Scientist: The target is desulfoferrodoxin, a bacterial iron protein that reduces superoxide, and the binder is a nanobody.

Target sequence: MKFYICNHCGNIIAYVKSSGVPVVCCGEKMQELVPNTTDAAVEKHVPVIQIDGAKVTVTVGSAEHPMIPEHYIQWIALATRQGNQRKELEAGQKPQAEFMLCEGDEVEAAYAYCNLHGLWKAEP

Starting nanobody: QVQLVESGGGLVQAGGSLRLSCAVSGRTFSVYLVGWFRQAPGKEREFVATIVWSEGDTLYADSVKGRFTISRDTAKNMVFLQMNSLKIEDTALYYCAVITPGGNIGGSIPHQYDYWGQGTQVTVSS

Backbone model:
């Protein structure tokens, strides 16, 4: 699963389907958010995946990330064999999201987005 | 409202150092992020660095990482940009800007900064 950002306005997209033609926003090609590349505390940003039956809990990270209005985890995405899910978070919440898997589905990756330090990824 | 005044710009030789200051005044208790941006002639405004006012966490553009340091003094409502190992390509008008409550909060996204200073010129000569 890939995400892209406009560095001018901050729009973030993921393709439902990619044709290979890049999306232009604010006069420039949108830039891929490459996960785990920002120089910041890994222990606060890399998602932690806990699977208990069909319930998947994603927490950010092994040390809890701040959740204040100026610096927080804005959303968590879960990629699975059958699809993907994304949950938005608000400041003041725990940096955590819960997901339910359909029968026969499997977790492939979890993603977290920090408004300051960008995209972070973990695999089970 | 919030007002911003930059100072400390000037002419410096490549390899030299400068320290920029940004005085933040007005309703400063609502400031979330304070950032530095720069604009060279004929180029778009570019992100340099930002700091979370309450926590001191930072983000740097790749082009300045390891050479520039952003810091703040919350008691004096000041933000600083220490610029070391200056290069000719660092020549630009440097702006201080703030994010306040009520909008999107992307530290490196200039459109999301609510208030801007008038800028201070930095010129790096060979």
């Amino acid at each position: 699963m890939k995400f892209y950002i406009c560095n001018h306005c901050g729009n973030i997209i993921a393709y439902v389907k990619s044709s290979g033609v890049p999306v232009v926003c604010c006069g420039e090609k949108m830039q891929e958010l490459v996960p785990n590349t920002t120089d910041a505390a890994v222990e606060k940003h890399v998602p932690v995946i806990q699977i208990d039956g069909a319930k998947v809990t994603v927490t950010v990270g092994s040390a809890e990330h701040p959740m204040i209005p100026e610096h927080y985890i804005q959303w968590i995405a879960l990629a699975t064999r059958q699809g993907n899910q994304r949950k938005e978070l608000e400041a003041g919440q725990k940096p955590q999201a819960e997901f339910m898997l359909c029968e026969g589905d499997e977790v492939e990756a979890a993603y977290a987005y920090c408004n300051l330090h960008g995209l972070w990824k973990a695999e089970p | 409202q919030v007002q911003l005044v930059e100072s400390g710009g000037g002419l410096v030789q490549a390899g030299g150092s400068l320290r920029l200051s940004c005085a933040v005044s007005g309703r400063t208790f609502s400031v979330y992020l304070v950032g530095w941006f720069r604009q060279a002639p004929g180029k778009e405004r570019e992100f340099v660095a930002t700091i979370v006012w309450s926590e001191g966490d930072t983000l740097y553009a790749d082009s300045v990482k390891g050479r520039f340091t952003i810091s703040r003094d919350t008691a004096k409502n000041m933000v600083f940009l220490q610029m070391n190992s200056l290069k000719i390509e660092d020549t630009a008008l440097y702006y201080c800007a703030v994010i306040t409550p009520g909008g999107n909060i992307g530290g490196s996204i200039p459109h999301q900064y609510d208030y801007w200073g008038q800028g201070t010129q930095v010129t790096v000569s060979s």

Where is the site?

Colleague: It lies mostly on target loops, around Asn7 to Cys9, Pro66 to Tyr72 and Asn115 to His117, with neighboring strand residues. Numbering is sequential along each chain, with no antibody scheme. Every structure and effect on binding here comes from a computational prediction, and none is measured.

Scientist: The first trial is Thr50→Trp, in the nanobody's CDR2. What happens?

Colleague: Predicted affinity decreases sharply, so the starting design remains the running best. Thr50 only grazes target Leu116, and with tryptophan the nanobody cannot be placed reliably. There is probably too little room for so large a ring.

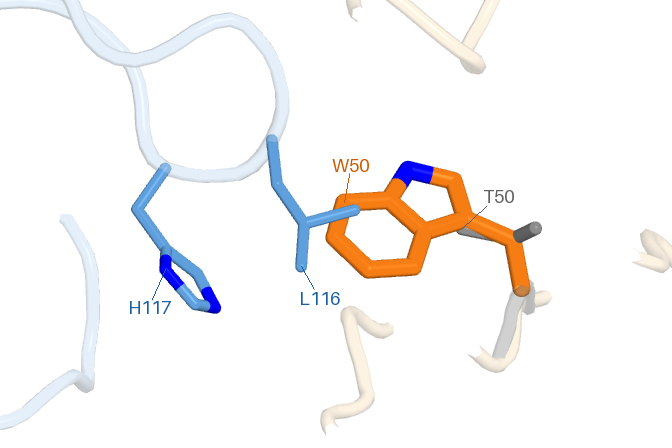
Thr50→Trp overlaid on the earlier pose, with the old side chain gray, the new one orange, and target Leu116 and His117 blue. Here and below, any dashes link polar atoms that lie close in one sampled model; the discussion ignores those that don't recur across predictions.

Scientist: What about Phe29→Asp, Val31→Ile and Tyr32→Ala in CDR1, with Glu55→Asp in CDR2?

Colleague: That is a far poorer predicted binder, and the edits are dropped. Binder positions 29 and 31 have no consistent contact before or after. Tyr32 rests against target Pro69 and Glu70, whereas alanine hardly reaches Glu70. The shorter Asp55 keeps the hydrogen bond to target His71 but loses the packing on Pro66 and Ile68. CDR3's backbone bonds also rearrange. Lost packing is a plausible cause, though no single edit can be blamed.

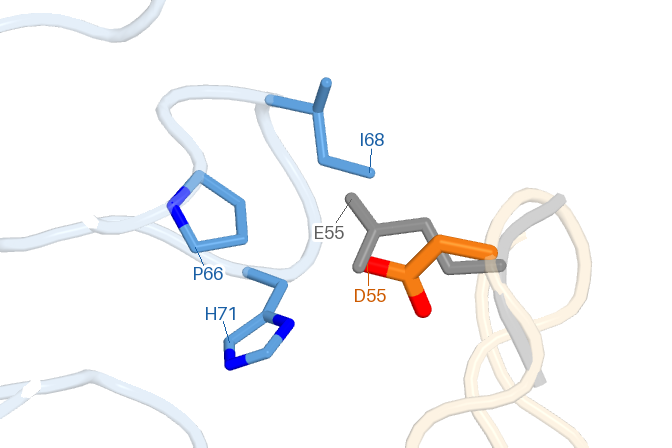
Glu55→Asp beside target Pro66, Ile68 and His71.

Scientist: How does Gly106→Ile, in CDR3, fare?

Colleague: It is computed to be favorable and becomes the running best. Glycine only brushes target Asn115, while isoleucine lies against target Gly10 and Tyr113. Binder Asn104 also gains a hydrogen bond to target Gln74. The branched nonpolar side chain seems to cover a surface that glycine leaves open.

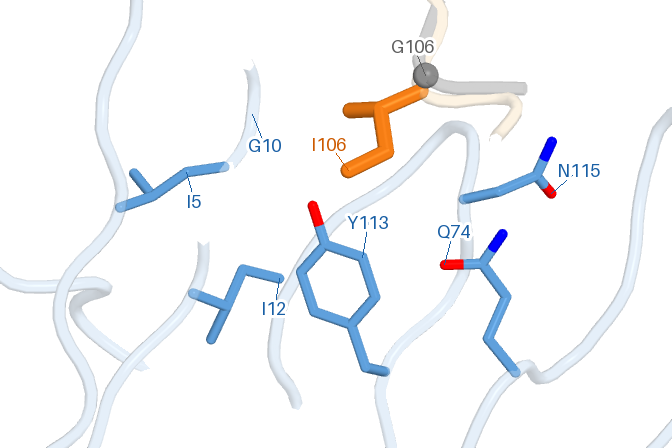
Gly106→Ile with target Gly10, Gln74, Tyr113 and Asn115.

Scientist: And Ile105→Arg, next door?

Colleague: Predicted affinity decreases, so Ile105 stays. Both residues hydrogen-bond through their backbone to target Gln74 and Asn115, so the charge brings no new partner. Binder Asn104 switches its bond from target Gln74 to Tyr72, and binder Lys65 loses a salt bridge with target Asp39. The cost may lie in those indirect changes.

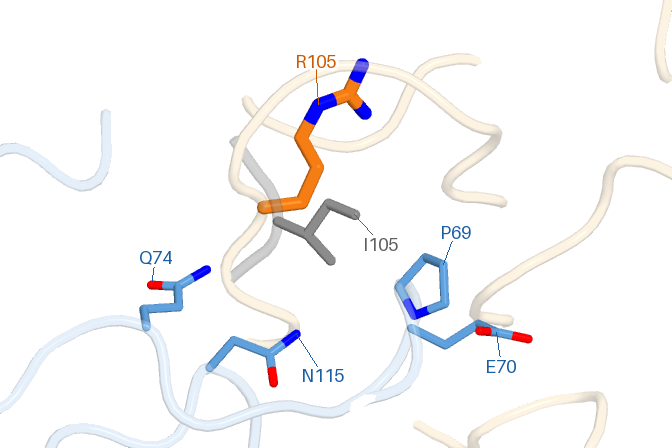
Ile105→Arg among target Pro69, Glu70, Gln74 and Asn115.

Scientist: What does Ile105→Met do at the same position?

Colleague: It is also expected to hurt and is not kept. Methionine meets target Pro69 and retains the backbone bond to Asn115, but target Gln74 loses its bonds to binder residues 104 and 105. Arginine and methionine both lack isoleucine's branch near the backbone, which may help shape this loop.

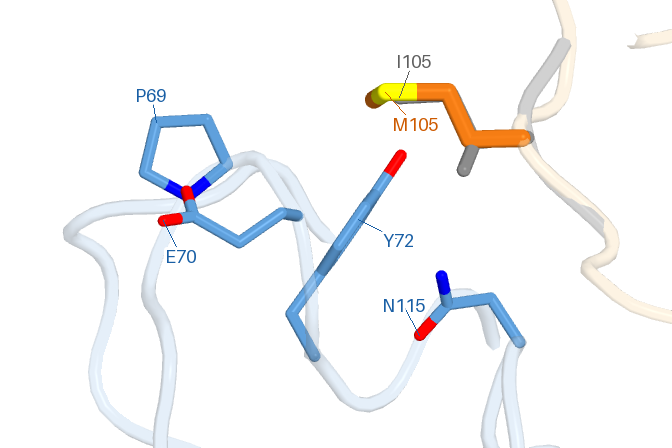
Ile105→Met with target Pro69, Glu70, Tyr72 and Asn115.

Scientist: Further along CDR3, what comes of His111→Arg?

Colleague: Predicted affinity is about the same, and the running best keeps histidine. The longer arginine settles against target His8 and Cys9, which histidine only skims, but binder Ile106 loses its contact with target Tyr113. The gain and loss may cancel.

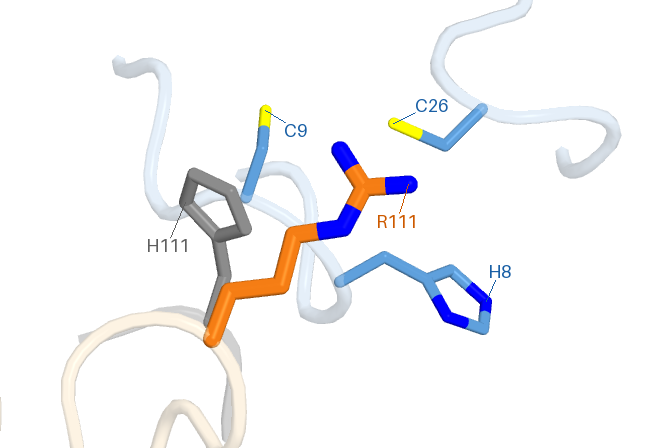
His111→Arg near target His8, Cys9 and Cys26.

Scientist: Back in CDR2, how about Thr50→Phe?

Colleague: It is computed to be strongly unfavorable, and threonine stays. The light touch on target Leu116 gives way to a complex with no dependable arrangement. Phenylalanine and tryptophan behave alike, which supports the idea that this position cannot hold a bulky ring.

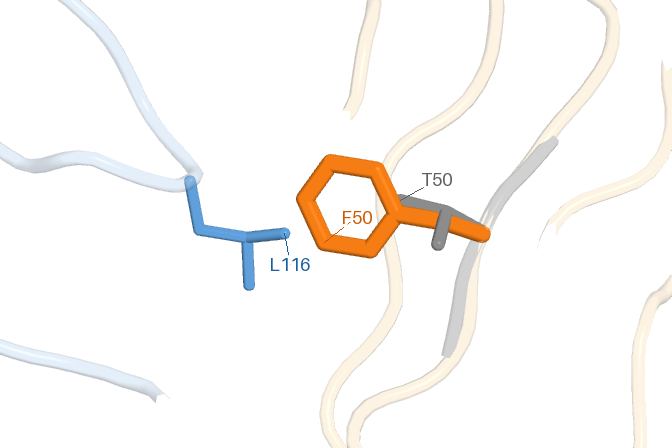
Thr50→Phe overlaid on the earlier pose, beside target Leu116.

Scientist: What is the outcome of Gln112→Phe, in CDR3?

Colleague: It gives a better predicted binder, and Phe112 joins Ile106 in the running best. Glutamine hydrogen-bonds to the backbone of target Cys9, while phenylalanine makes only slight contact with Cys9 and Gly10. The links from binder Lys65 to target Asp39 and from binder Asn104 to target Gln74 disappear too. These contacts do not explain the gain.

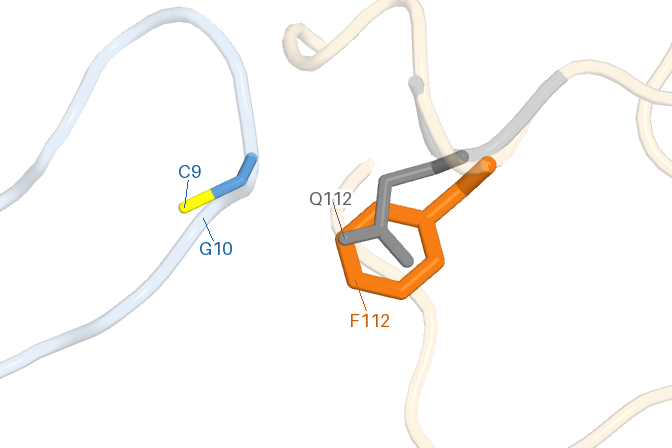
Gln112→Phe beside target Cys9 and Gly10.

Scientist: The next trial combines Glu55→Val in CDR2 with Ile106→Lys, Gly107→Gln and Pro110→Val in CDR3. How does it compare?

Colleague: Predicted affinity falls steeply, and nothing is carried forward. In the running best, Glu55 contacts target Ile68 and His71, Ile106 covers target Gly10 and Tyr113, Gly107 bonds backbone to backbone with target Asn115, and Pro110 grazes target Asn7 and His8. The variant has no trustworthy placement. A charge at 106 or a side chain at 107 could be disruptive, but this trial cannot separate the causes.

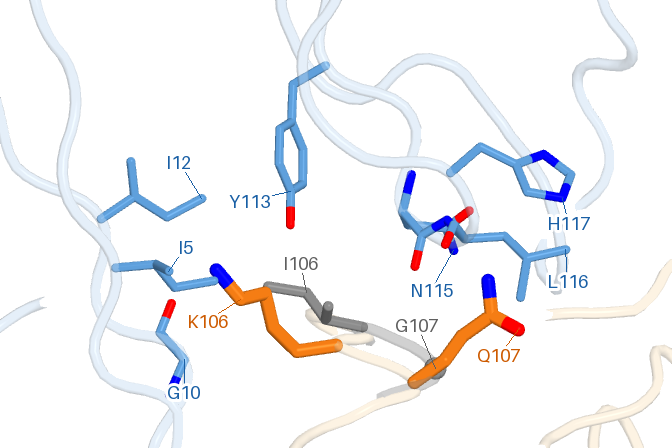
Ile106→Lys and Gly107→Gln overlaid on the earlier pose, with target Gly10, Tyr113, Asn115 and Leu116.

Scientist: And Glu55→Asp and Leu59→Glu in CDR2, with Ile106→Leu and Gly107→Tyr in CDR3?

Colleague: Together they are expected to hurt badly, so the running best stands. Besides altering the same contacts at 55, 106 and 107, they put a carboxylate where binder Leu59 lies against target Leu116. Burying a charge against a nonpolar side chain is usually costly, but with the variant's placement uncertain, that is only one candidate explanation.

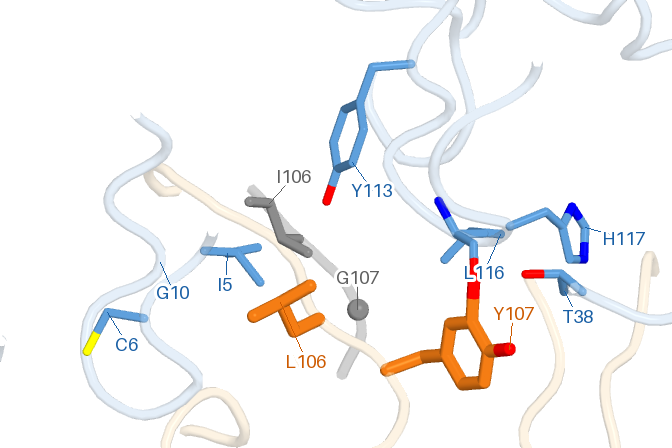
Ile106→Leu and Gly107→Tyr with target Gly10, Tyr113, Leu116 and His117.

Scientist: What does Tyr32→Leu do in CDR1?

Colleague: It is computed to be roughly neutral, and tyrosine stays. Leucine keeps the packing against target Glu70 but not Pro69, and the binder's framework Glu44 loses a hydrogen bond to target His8. Apparently a medium-sized nonpolar side chain can stand in for the ring.

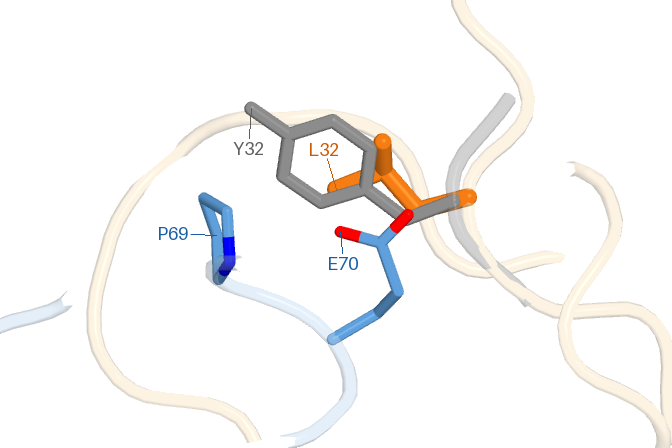
Tyr32→Leu beside target Pro69 and Glu70.

Scientist: How does Phe112→Trp, in CDR3, turn out?

Colleague: It makes a much poorer predicted binder, so Phe112 is retained. Where phenylalanine lightly touches target Cys9 and Gly10, tryptophan hydrogen-bonds to the Cys9 backbone, as glutamine does. Both residues that make this bond trail phenylalanine, so a hydrogen bond is no guarantee of improvement. The size of the drop is unexplained by the contacts.

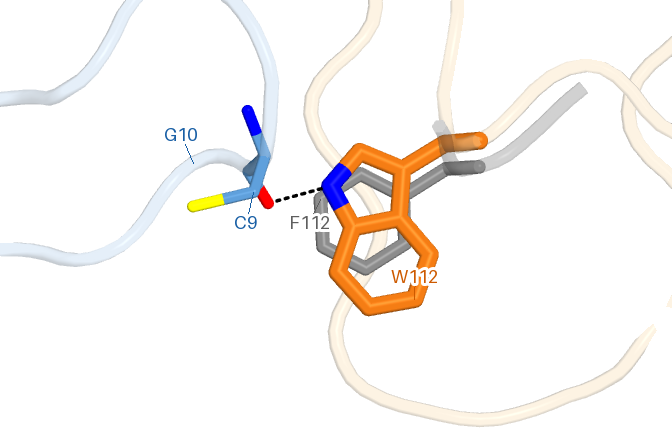
Phe112→Trp with target Cys9 and Gly10.

Scientist: What about Gly107→Leu alone, in the same loop?

Colleague: Predicted affinity decreases greatly, and glycine stays. Gly107 pairs its backbone with that of target Asn115, while the leucine variant finds no convincing fit. That close approach may need glycine's small size or its unusual backbone angles. The same problem could affect both earlier combinations that replace Gly107.

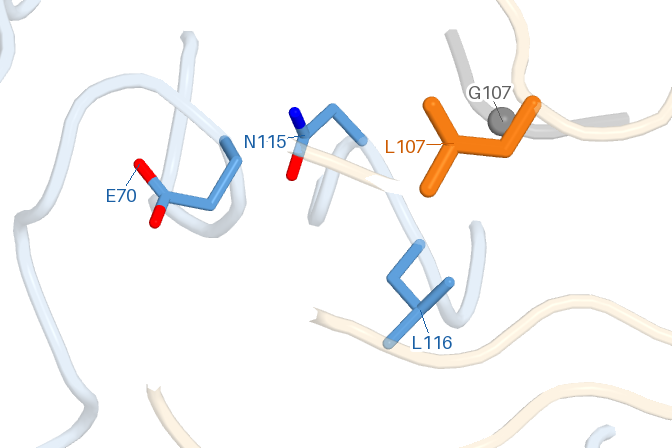
Gly107→Leu near target Glu70, Asn115 and Leu116.

Scientist: Now Phe29→Asp and Tyr32→Leu in CDR1 come with Ile105→Thr and His111→Arg in CDR3. What is the result?

Colleague: Predicted affinity increases, and all four enter the running best. Asp29, like phenylalanine, has no lasting contact. Leu32 keeps target Glu70 but gives up Pro69, and Arg111 rests on target Cys9 as histidine does. Thr105 loses the backbone bond to target Gln74, keeps the one to Asn115, and adds side-chain hydrogen bonds to Asn115 and the Pro69 backbone.

Elsewhere, binder Val52, Asn104 and Ile106 gain contacts with target Leu116, Gln74 and Asn115, respectively, while binder Leu33 leaves target Glu70 and binder Ile106 leaves target Gly10. Threonine is a tempting explanation, since it branches like isoleucine and adds a hydroxyl, and the edits at 32 and 111 are each about neutral in earlier trials. Still, no variant isolates it.

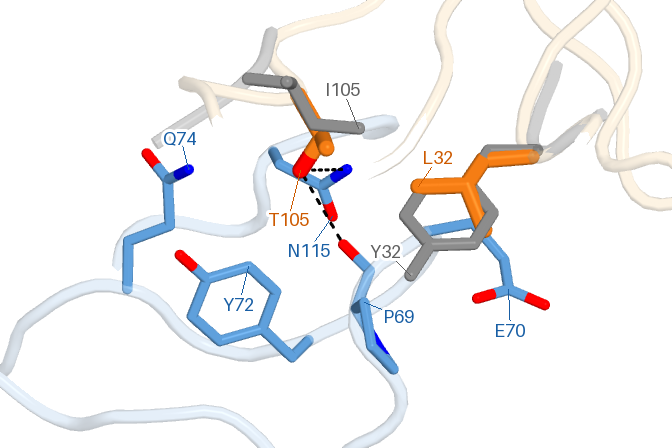
Ile105→Thr and Tyr32→Leu with target Pro69, Glu70, Gln74 and Asn115.

Scientist: What happens with Val52→His, in CDR2?

Colleague: It is computed to be highly unfavorable and is discarded. Valine nestles against target Glu70 and Leu116, whereas histidine leaves the nanobody's position unresolved. A larger, polar ring probably fits this space poorly.

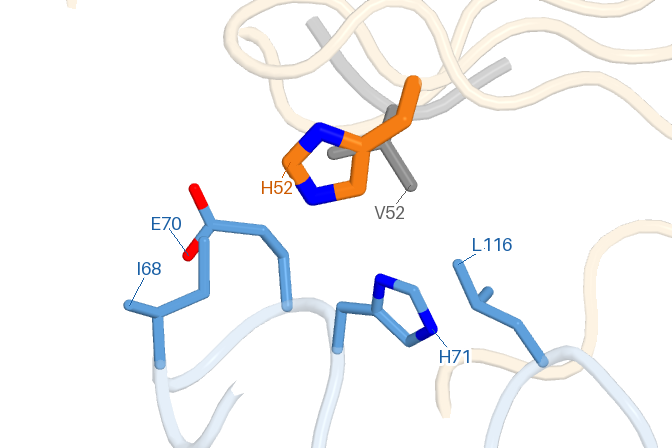
Val52→His among target Ile68, Glu70, His71 and Leu116.

Scientist: And Glu55→Asp in CDR2, with Thr105→Ile, Ile109→Asn and Arg111→Gly in CDR3?

Colleague: That is a far poorer predicted binder, with no reliable placement, and the running best is unchanged. The edits shorten the side chain reaching target Ile68 and His71, remove the hydroxyl bonded to target Pro69 and Asn115, put a polar residue where Ile109 covers target Asn7, Cys9 and Gly10, and delete the arginine side chain lying on Cys9. Any of these could contribute.

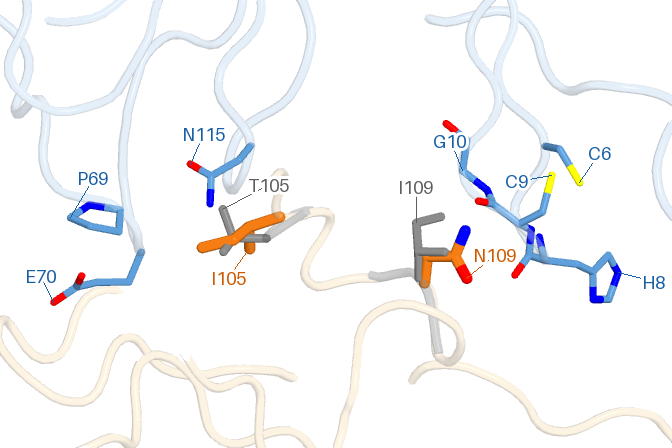
Ile109→Asn and Thr105→Ile overlaid on the earlier pose, with target Cys9, Gly10, Pro69 and Asn115.

Scientist: Which design is best overall?

Colleague: The one carrying Phe29→Asp, Tyr32→Leu, Ile105→Thr, Gly106→Ile, His111→Arg and Gln112→Phe. It is a far better predicted binder than the start, and its interface is modelled with confidence.

Final nanobody: QVQLVESGGGLVQAGGSLRLSCAVSGRTDSVLLVGWFRQAPGKEREFVATIVWSEGDTLYADSVKGRFTISRDTAKNMVFLQMNSLKIEDTALYYCAVITPGGNTIGSIPRFYDYWGQGTQVTVSS

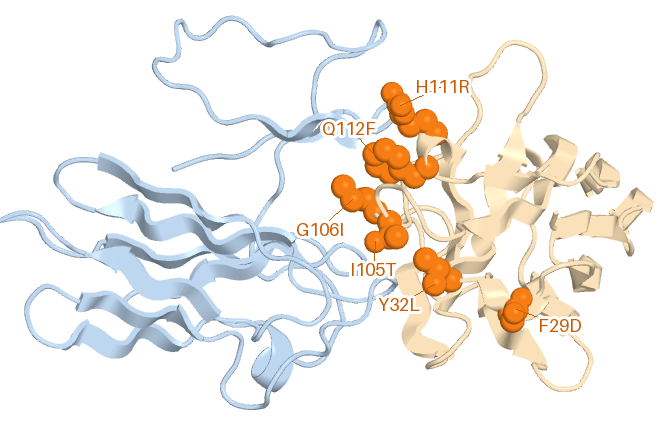
The whole final complex, with the target pale blue, the binder pale orange, and side chains that differ from the start as orange spheres.

Scientist: So what does this target want from a binder?

Colleague: The predictions favor a CDR3 that fits closely around target Asn115. Binder Gly107 supplies backbone pairing, a nonpolar isoleucine at 106 covers target Tyr113, and a small, branched threonine at 105 offers hydrogen bonds, with Asn104 bonding to target Gln74. Binder Ile109, Arg111 and Phe112 cover the target's Asn7 to Gly10 stretch, with phenylalanine preferred at 112 over glutamine and tryptophan.

In CDR2, the favored design keeps a small residue at 50, nonpolar Val52 and Leu59 against target Leu116, and hydrogen bonds from Ser54, Glu55 and the Thr58 backbone to target Glu70, His71 and His117, respectively. Of these positions, only 50 and 52 are tested alone. In CDR1, either tyrosine or leucine at 32 serves against target Glu70.

The predictions argue against aromatic bulk at binder position 50, histidine at 52, long flexible side chains at 105, replacing Gly107 with a large residue, and tryptophan at 112.